# Designing a minibinder for a LexA family protein from Gammaproteobacteria

Target sequence: MHRPQIYLAQVSDHSLTGLCILDGDLVLIDKALQPRREDVVIACLNGDPLIKIFDIEQQQVVLRSANPAYPPRYVLEGEELHIWGVYIDLCRQGRNCG

Starting binder sequence: PSYTLRVVRISEDFYVVIVFDENGKVVQAVLVERDELDDVLRVLRKMISKGKPLTPEEIKRALSRFKYAGRSTRRDYESPGGIRFLNELN

In silico complex, binder last:
């Protein structure tokens, strides 16, 4: 088991509300993990960091949301993508998804 | 002032301990090895029990002898991607 590389971050959008990850929530990110399908990740796409659901369709990376207002983002040939880290937990004091 | 602690197990060997103020705002978050967890919590609970305002710098100083818990640094920037980094715990 390798040493974790942990960051605490705060969500500031609504793209993951279907996973009960809400604007203002605290999240723990591990930079040392390799992403798997359906992981929530911090993805740097063309230099812009995004918090999204990592997926792969027909050997193409797809960055998905859990909110119908945010369509999937297919990563095109020639675009620069780096998966910076993997979400591992939600840290919210006493709040339920609702 | 009152503070609360949240302990999150992130792996077999590591925990994150978060100190919240009474408004739910993060004062400090630290990475802790399993073997040091009890000692870190004892220090933090003692600091909290005194009822005085705590700063991230006081917590860092009190935890400086621990392998990781004294290394946490504040990050405080927003990105256009809907995420704001608060701490690097490495």
């Amino acid at each position: 088991m390798h040493r974790p590389q942990i960051y605490l971050a705060q969500v500031s959008d609504h793209s993951l509300t279907g996973l009960c990850i809400l604007d203002g929530d605290l999240v723990l990110i591990d930079k040392a993990l390799q992403p798997r399908r359906e992981d929530v990740v911090i993805a740097c796409l063309n230099g812009d960091p995004l918090i999204k659901i990592f997926d792969i369709e027909q050997q193409q990376v797809v960055l998905r949301s859990a909110n119908p207002a945010y369509p999937p983002r297919y990563v095109l040939e020639g675009e620069e993508l780096h998966i910076w880290g993997v979400y591992i937990d939600l840290c919210r004091q006493g709040r339920n998804c609702g | 002032p009152s503070y609360t602690l949240r302990v999150v197990r992130i792996s077999e060997d590591f925990y994150v301990v978060i100190v919240f103020d009474e408004n739910g705002k993060v004062v400090q978050a630290v990475l802790v090895e399993r073997d040091e967890l009890d000692d870190v919590l004892r220090v933090l609970r003692k600091m909290i029990s005194k009822g005085k305002p705590l700063t991230p710098e006081e917590i860092k100083r009190a935890l400086s002898r621990f392998k990781y818990a004294g290394r946490s640094t504040r990050r405080d920037y927003e990105s256009p991607g809907g995420i704001r980094f608060l701490n690097e715990l490495n």

All structures here are computed, so every effect on binding is a prediction rather than a measurement.

## Near the target's N-terminus

Step 1. What does F14Y do in the binder's second strand?

Result: It scores about level with the starting design, which remains the baseline. Both rings rest against the target's Pro4, and tyrosine's hydroxyl finds no new partner.

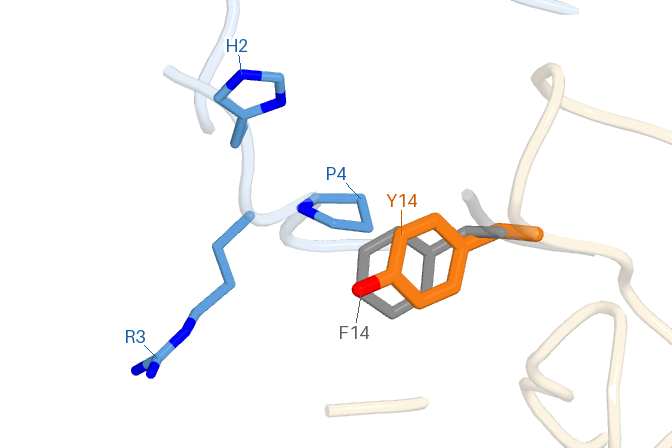
F14Y near the target's His2, Arg3 and Pro4, with the old side chain gray, the new one orange and target residues blue. Each close-up shows one of several predicted models, with close polar atoms joined by dashes; the text goes by what most predictions agree on, which may be fewer bonds.

Step 2. How does I10V + A29L, in the first and third strands, compare?

Result: It underperforms in silico by a wide margin and is dropped. The binder's Ile10 sits against the target's Pro4, Ile6 and Ile88, while its Ala29 only grazes the target's Leu8. The variant cannot be placed reliably on the target. Valine may leave a gap or leucine may crowd its surroundings, but neither edit is isolated.

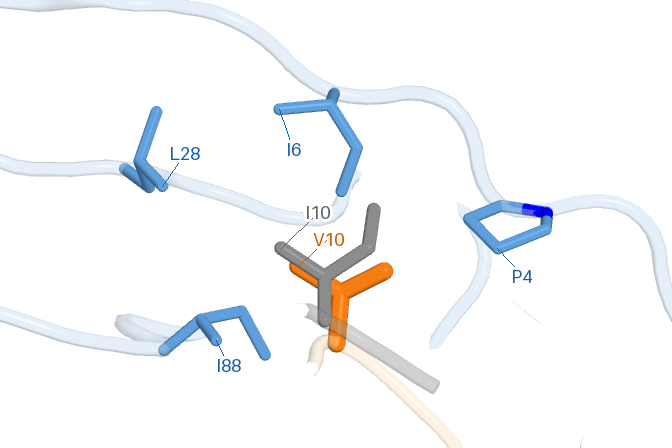
I10V beside the target's Pro4, Ile6, Leu28 and Ile88.

Step 3. What happens with E12Y, in the loop after the first strand?

Result: Predicted affinity is essentially unchanged, and the baseline stays. Neither glutamate nor tyrosine makes lasting contact with the target, which probably explains why trading a charge for a ring matters so little.

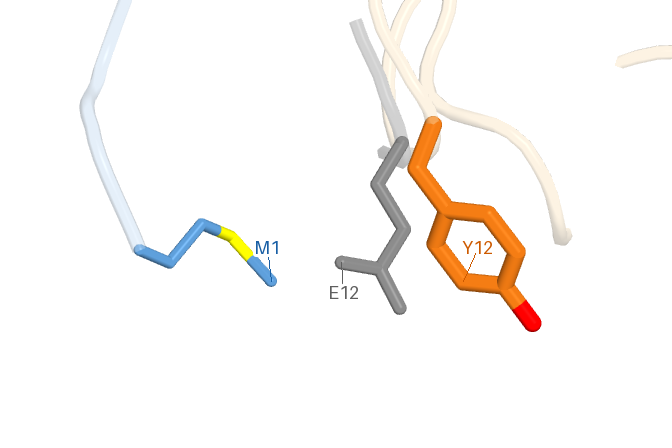
E12Y near the target's Met1.

Step 4. What comes of Y68H + N90Q, in a loop and at the binder's C-terminus?

Result: The pair scores below the baseline and is discarded. His68 keeps tyrosine's hydrogen bond to the target's Arg3 but loses the packing against it. The binder's Asn90 lies against the target's Gln5 and bonds to the Ile6 backbone, whereas Gln90 bonds through its own backbone to Arg3. The binder's Leu89 also leaves the target's Tyr7. Either edit could be responsible.

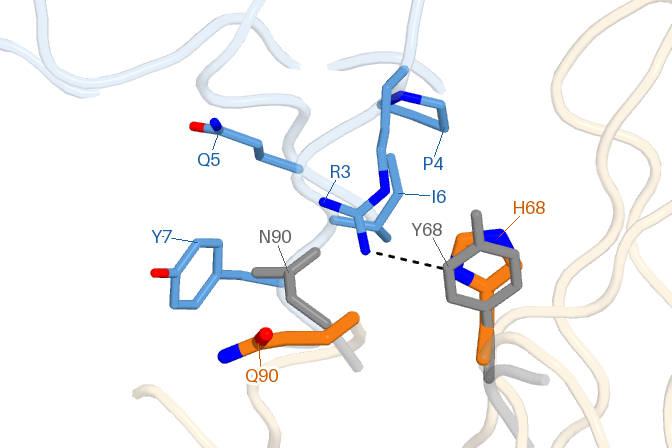
Y68H + N90Q with target residues Arg3 through Tyr7.

## The binder's last strand and nearby contacts

Step 5. How does F85Y fare in the fifth and last strand?

Result: It is predicted to bind more weakly and is not kept. The binder's Phe85 nestles against the target's Tyr7, Ala9 and Trp84. Tyr85 instead lies against the target's Gln10 and pairs with its backbone, while the binder's Leu86 loses its backbone pairing and packing with the target's Leu8. The strand appears to slip, and in this design the new contacts seem not to repay the loss.

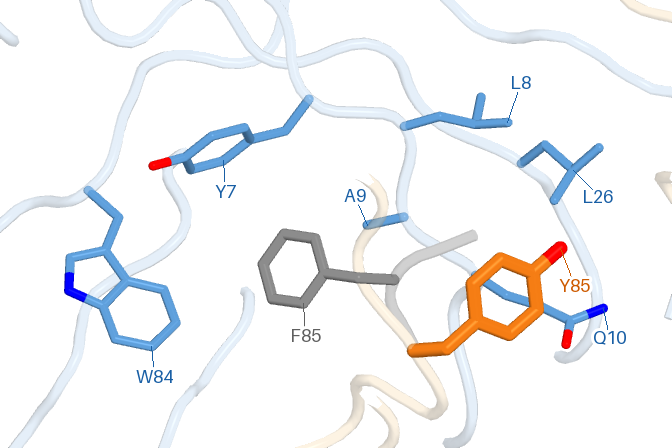
F85Y among the target's Tyr7, Ala9, Gln10 and Trp84.

Step 6. What about I83M, in the loop just before that strand?

Result: Predicted affinity is lower, so Ile83 stays. Isoleucine touches the target's Ala9 and Ile42, and its backbone hydrogen-bonds to Ser12. Methionine reaches further, adding the target's Val27, Ile29 and Ile51, but that hydrogen bond disappears. Side-chain shape and backbone placement may count for more here than extra nonpolar contact.

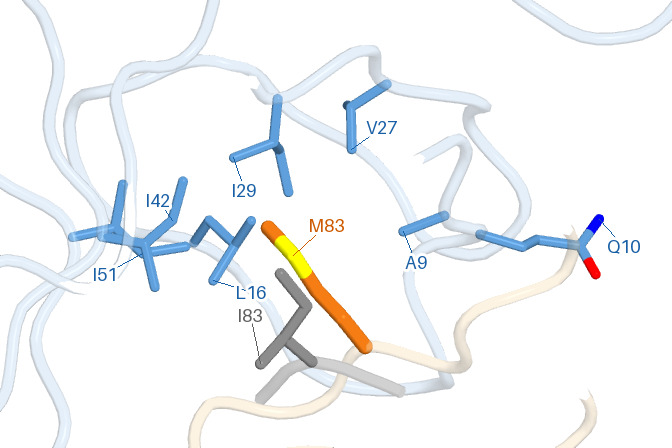
I83M amid the target's Ala9, Val27, Ile29, Ile42 and Ile51.

Step 7. What is the effect of F20L in the second strand?

Result: The variant performs on a par with the baseline, which is retained. The binder's Phe20 leans on the target's Leu26, which the smaller leucine hardly reaches. That contact seems to contribute little.

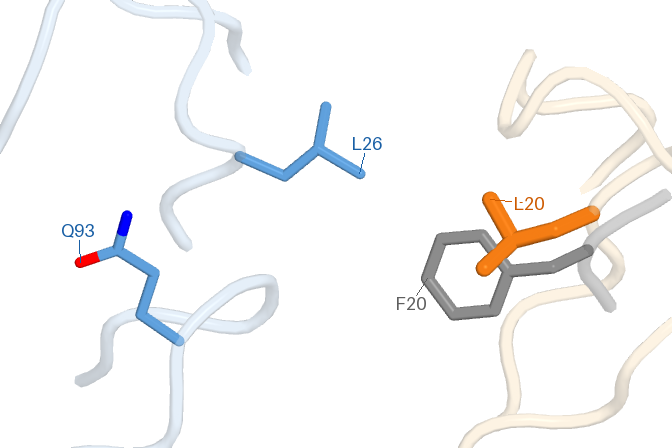
F20L near the target's Leu26 and Gln93.

Step 8. How does F85Q, back in the last strand, compare?

Result: It scores far below the baseline and is rejected. Like tyrosine, glutamine abandons the target's Tyr7, Ala9 and Trp84 and pairs with the Gln10 backbone, but it does not pack against Gln10. The binder's Leu86 moves from the target's Leu8 to Tyr7 and Ala9, again suggesting a slipped strand. Lacking a ring, glutamine may offer little in either arrangement.

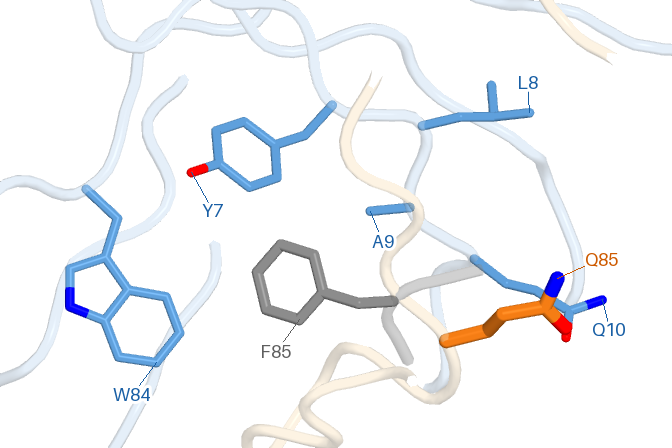
F85Q beside target residues Tyr7 through Gln10 and Trp84.

Step 9. What does E88L do further along the strand?

Result: It underperforms the baseline in silico, and Glu88 remains. Both side chains lie against the target's Tyr7, so leucine gains no partner, while the binder's Leu89 loses its own contact with that ring. These changes explain the drop only in part.

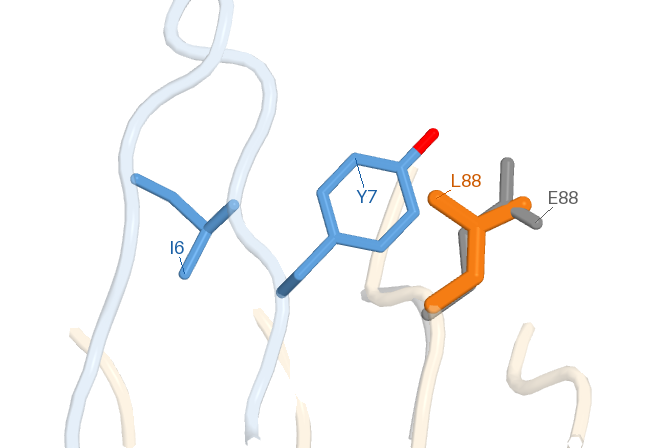
E88L next to the target's Ile6 and Tyr7.

Step 10. And N87L, one position earlier?

Result: This variant is predicted to bind more tightly and becomes the baseline. The binder's Asn87 pairs with the target's Leu8 through the backbone alone. Leu87 preserves that pairing and adds side-chain packing, a plausible benefit of setting one leucine against another. Elsewhere, the binder's Ser79 gains a hydrogen bond to the target's Pro49 backbone, and the binder's Arg71 no longer sits near the like-charged target Arg3.

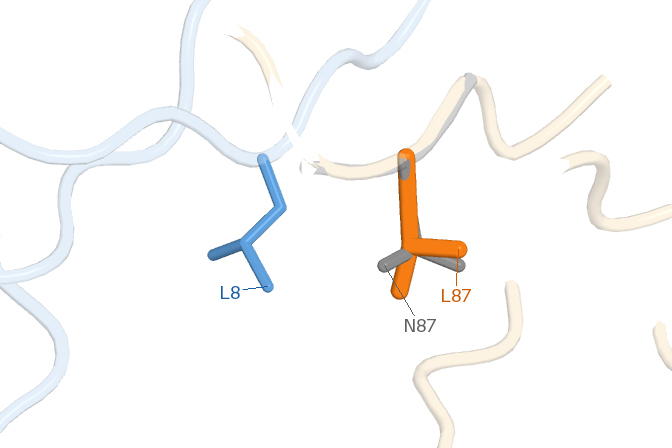
N87L beside the target's Leu8.

## Around the target's Arg3, Pro4 and Gln10

Step 11. How does I10M + S79M, in the first strand and a loop, perform?

Result: Predicted affinity is lower than with N87L alone, and neither edit is kept. Met10 retains the target's Ile6 and Ile88 but exchanges Pro4 for Leu28. Met79 adds the target's Ile42 while giving up serine's hydrogen bond to Pro49. The binder's Ile83 also loses the target's Ala9 and Ser12, and its Leu86 leaves Leu8. The longer side chains may unsettle their neighbours, though their effects cannot be separated.

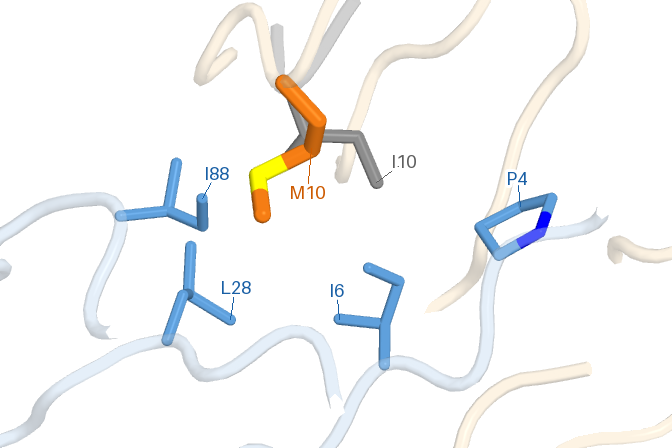
I10M with the target's Pro4, Ile6, Leu28 and Ile88.

Step 12. What happens when F14Y + F85Y is added to the design carrying Leu87?

Result: The pair outperforms the baseline in silico, and both edits are carried forward. Tyr14 touches the target's Arg3 as well as Pro4. Tyr85 again leaves the target's Tyr7, Ala9 and Trp84 to pair with and pack against Gln10. The binder's Arg84 gains a hydrogen bond to Gln10, and its Tyr77 and Ile18 reach the target's Trp84 and Leu8, respectively, although its Ser79 lets go of Pro49.

Neither edit helped the starting design alone. Leu87 may support the shifted strand, or the tyrosines may work together; this step cannot distinguish the two.

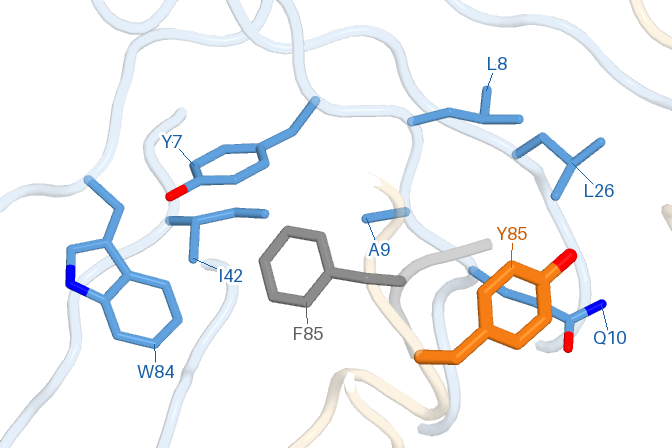
F85Y with the target's Tyr7, Leu8, Ala9, Gln10 and Trp84.

Step 13. What follows from Y14N in the second strand?

Result: It scores much the same as the baseline, so Tyr14 stays. Asparagine still touches the target's Pro4 but not Arg3, and the binder's Ile10 loses Pro4. An aromatic ring appears dispensable at binder position 14.

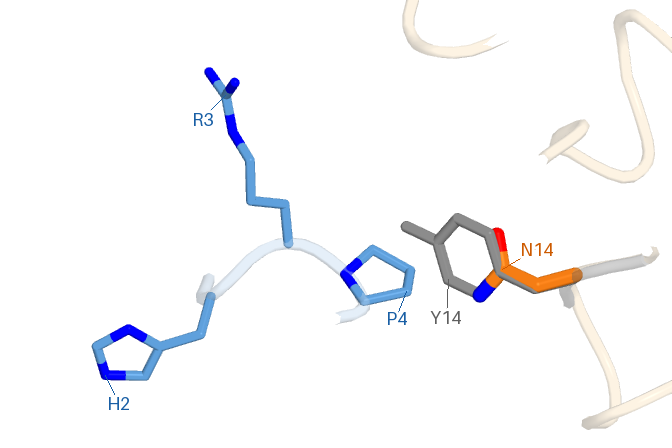
Y14N near the target's His2, Arg3 and Pro4.

Step 14. How does the loop edit Y68H fare without N90Q?

Result: Predicted affinity is higher, and His68 joins the baseline. By now the binder's Tyr68 only packs against the target's Arg3. Histidine keeps that contact and adds hydrogen bonding through both side chain and backbone, perhaps because its compact polar ring fits better. The loss in step 4 may therefore reflect N90Q or the different baseline.

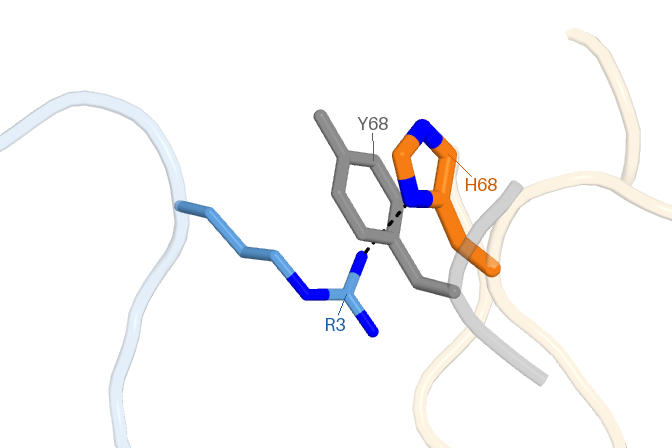
Y68H beside the target's Arg3.

## Around the target's Ser12 and N-terminal segment

Step 15. What does G82E + E88K do in the last strand and the loop before it?

Result: The pair is predicted to bind much more weakly and is dropped. The binder's Gly82 pairs with the backbone of the target's Ser12. Glu82 keeps this and adds contacts with the target's Ser15, Leu50 and Ile51 and a salt bridge to Lys52, but presses against the negatively charged Asp13. Lys88 still touches the target's Tyr7 but forfeits the salt bridge that Glu88 makes to the target's Lys31 in this baseline. Either charge change, or the loss of glycine's flexibility, could be costly.

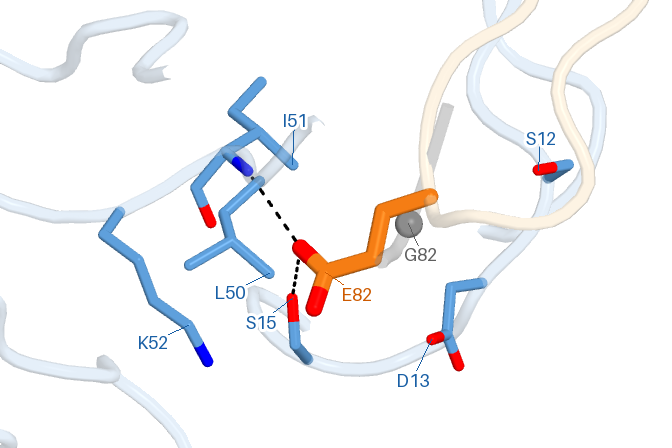
G82E among the target's Ser12, Asp13, Ser15, Leu50, Ile51 and Lys52.

Step 16. How does I83L, a swap between isomers in that loop, turn out?

Result: It scores far below the baseline, and Ile83 is retained. Isoleucine now fits against the target's Ala9, Ile42, Pro49 and Ile51. Leucine keeps the backbone bond to Ser12 but loses Ala9 and Pro49. Farther away, the binder's Leu31 leaves the target's Arg3 and Pro4, and its His68 loses the backbone bond to Arg3. As with methionine, being nonpolar seems insufficient without the matching shape.

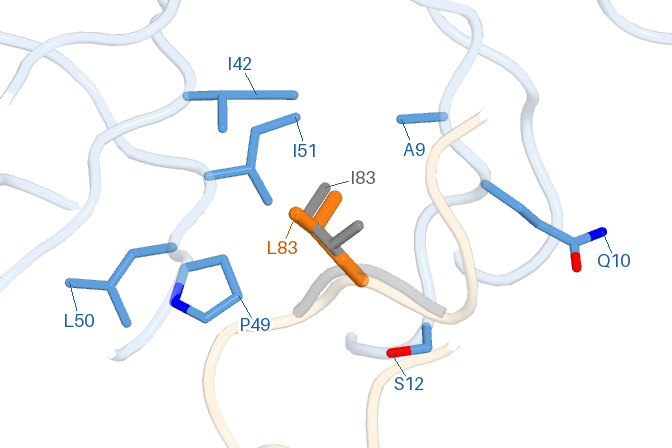
I83L with the target's Ala9, Ser12, Ile42, Pro49 and Ile51.

Step 17. What comes of Y14Q + G82Q, in the second strand and the same loop?

Result: Predicted affinity is much lower, so the baseline stands. Gln14 keeps the target's Pro4 but loses Arg3. Gln82 retains the Ser12 pairing, hydrogen-bonds to the target's Asp13, Pro49 and Ile51, and touches Leu50. Meanwhile the binder's Ile10 and Leu31 both leave Pro4. Since position 14 tolerated asparagine, and both variants replacing Gly82 fare badly, glycine's loss is the likelier cause, though it is never tested alone.

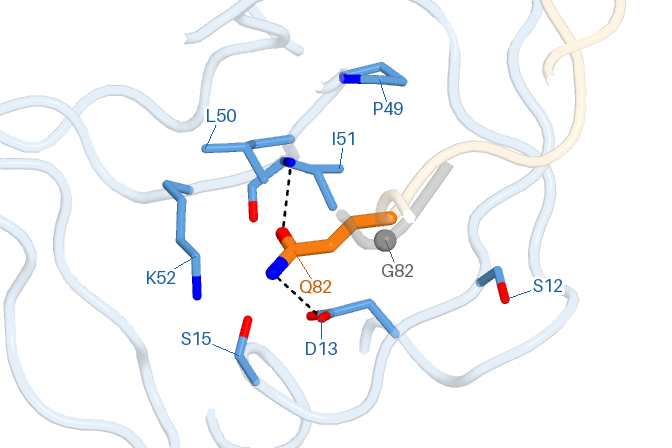
G82Q near the target's Ser12, Asp13, Pro49, Leu50 and Ile51.

Step 18. What is the effect of I83V + L86A, which shortens side chains in the loop and last strand?

Result: The variant underperforms in silico and is set aside. Val83 holds on to the target's Ser12, Ile42 and Pro49 but loses Ala9 and Ile51. In the baseline, the binder's Leu86 covers the target's Tyr7, Ala9 and Trp84, the patch once occupied by Phe85, whereas Ala86 reaches only Ala9. Thinner nonpolar packing at either site could explain the decline.

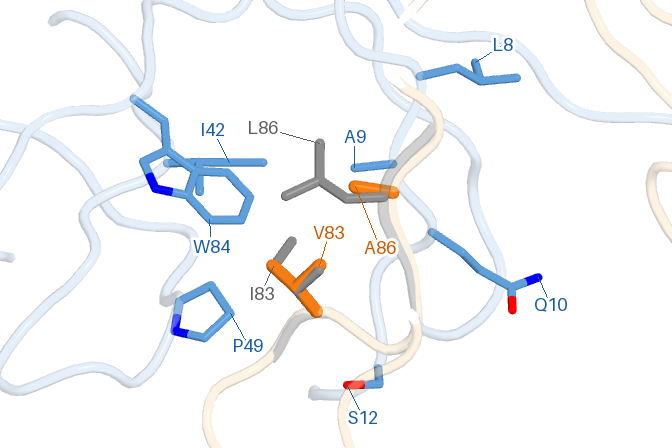
I83V + L86A with the target's Ala9, Ser12, Ile42, Pro49 and Trp84.

Step 19. How does L31V compare, in the binder's third strand?

Result: It is predicted to bind more weakly, and Leu31 stays. Both residues pack against the target's Arg3 and Pro4, and valine adds contact with Ile6 and a backbone hydrogen bond to Arg3. The contacts do not account for this outcome.

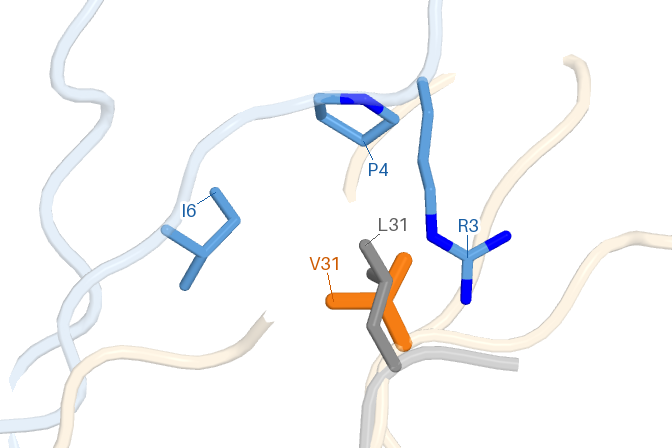
L31V beside the target's Arg3, Pro4 and Ile6.

## The whole interface

The best design is the baseline from step 14, carrying F14Y + Y68H + F85Y + N87L. It scores far above the starting design, and its interface is modelled with confidence.

Final binder sequence: PSYTLRVVRISEDYYVVIVFDENGKVVQAVLVERDELDDVLRVLRKMISKGKPLTPEEIKRALSRFKHAGRSTRRDYESPGGIRYLLELN

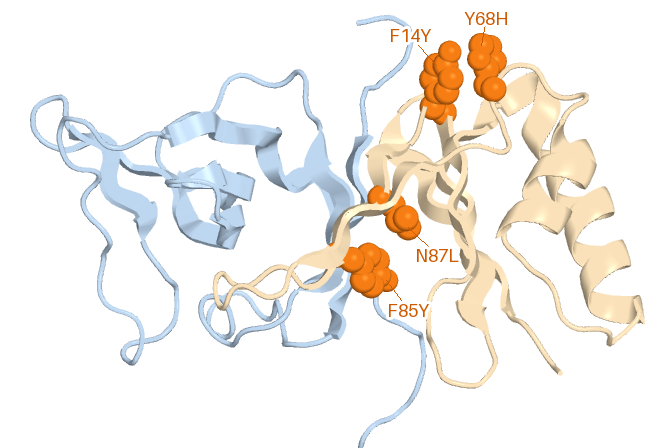
The final complex, with the target pale blue, the binder pale orange and the side chains that differ from the start as orange spheres.

What does this target want from a binder?

The predictions favor a binder strand, residues 84 to 89, that pairs with the backbone of the target's Ile6, Leu8 and Gln10. Along it, they favor leucine at 87 against Leu8, a sizeable nonpolar residue at 86 over Tyr7, Ala9 and Trp84, and glutamate at 88 near Lys31. Tyrosine at 85 suits Gln10, but is favored only in designs that also carry Leu87 and Tyr14.

In the preceding loop, the models prefer isoleucine at 83 against the target's Ala9, Ile42, Pro49 and Ile51, and probably glycine at 82 beside Ser12. Around the target's Arg3 and Pro4, they favor a hydrogen-bonding histidine at binder position 68, leucine at 31 and, less certainly, isoleucine at 10. Binder positions 12, 14 and 20 tolerate the single edits tried.

The predictions argue against reshaping Ile83, putting glutamine at 85, removing the negative charge at 88 and, tentatively, adding a long side chain at 82. Extra contacts alone are a poor guide, since several variants gain them and still have lower predicted affinity.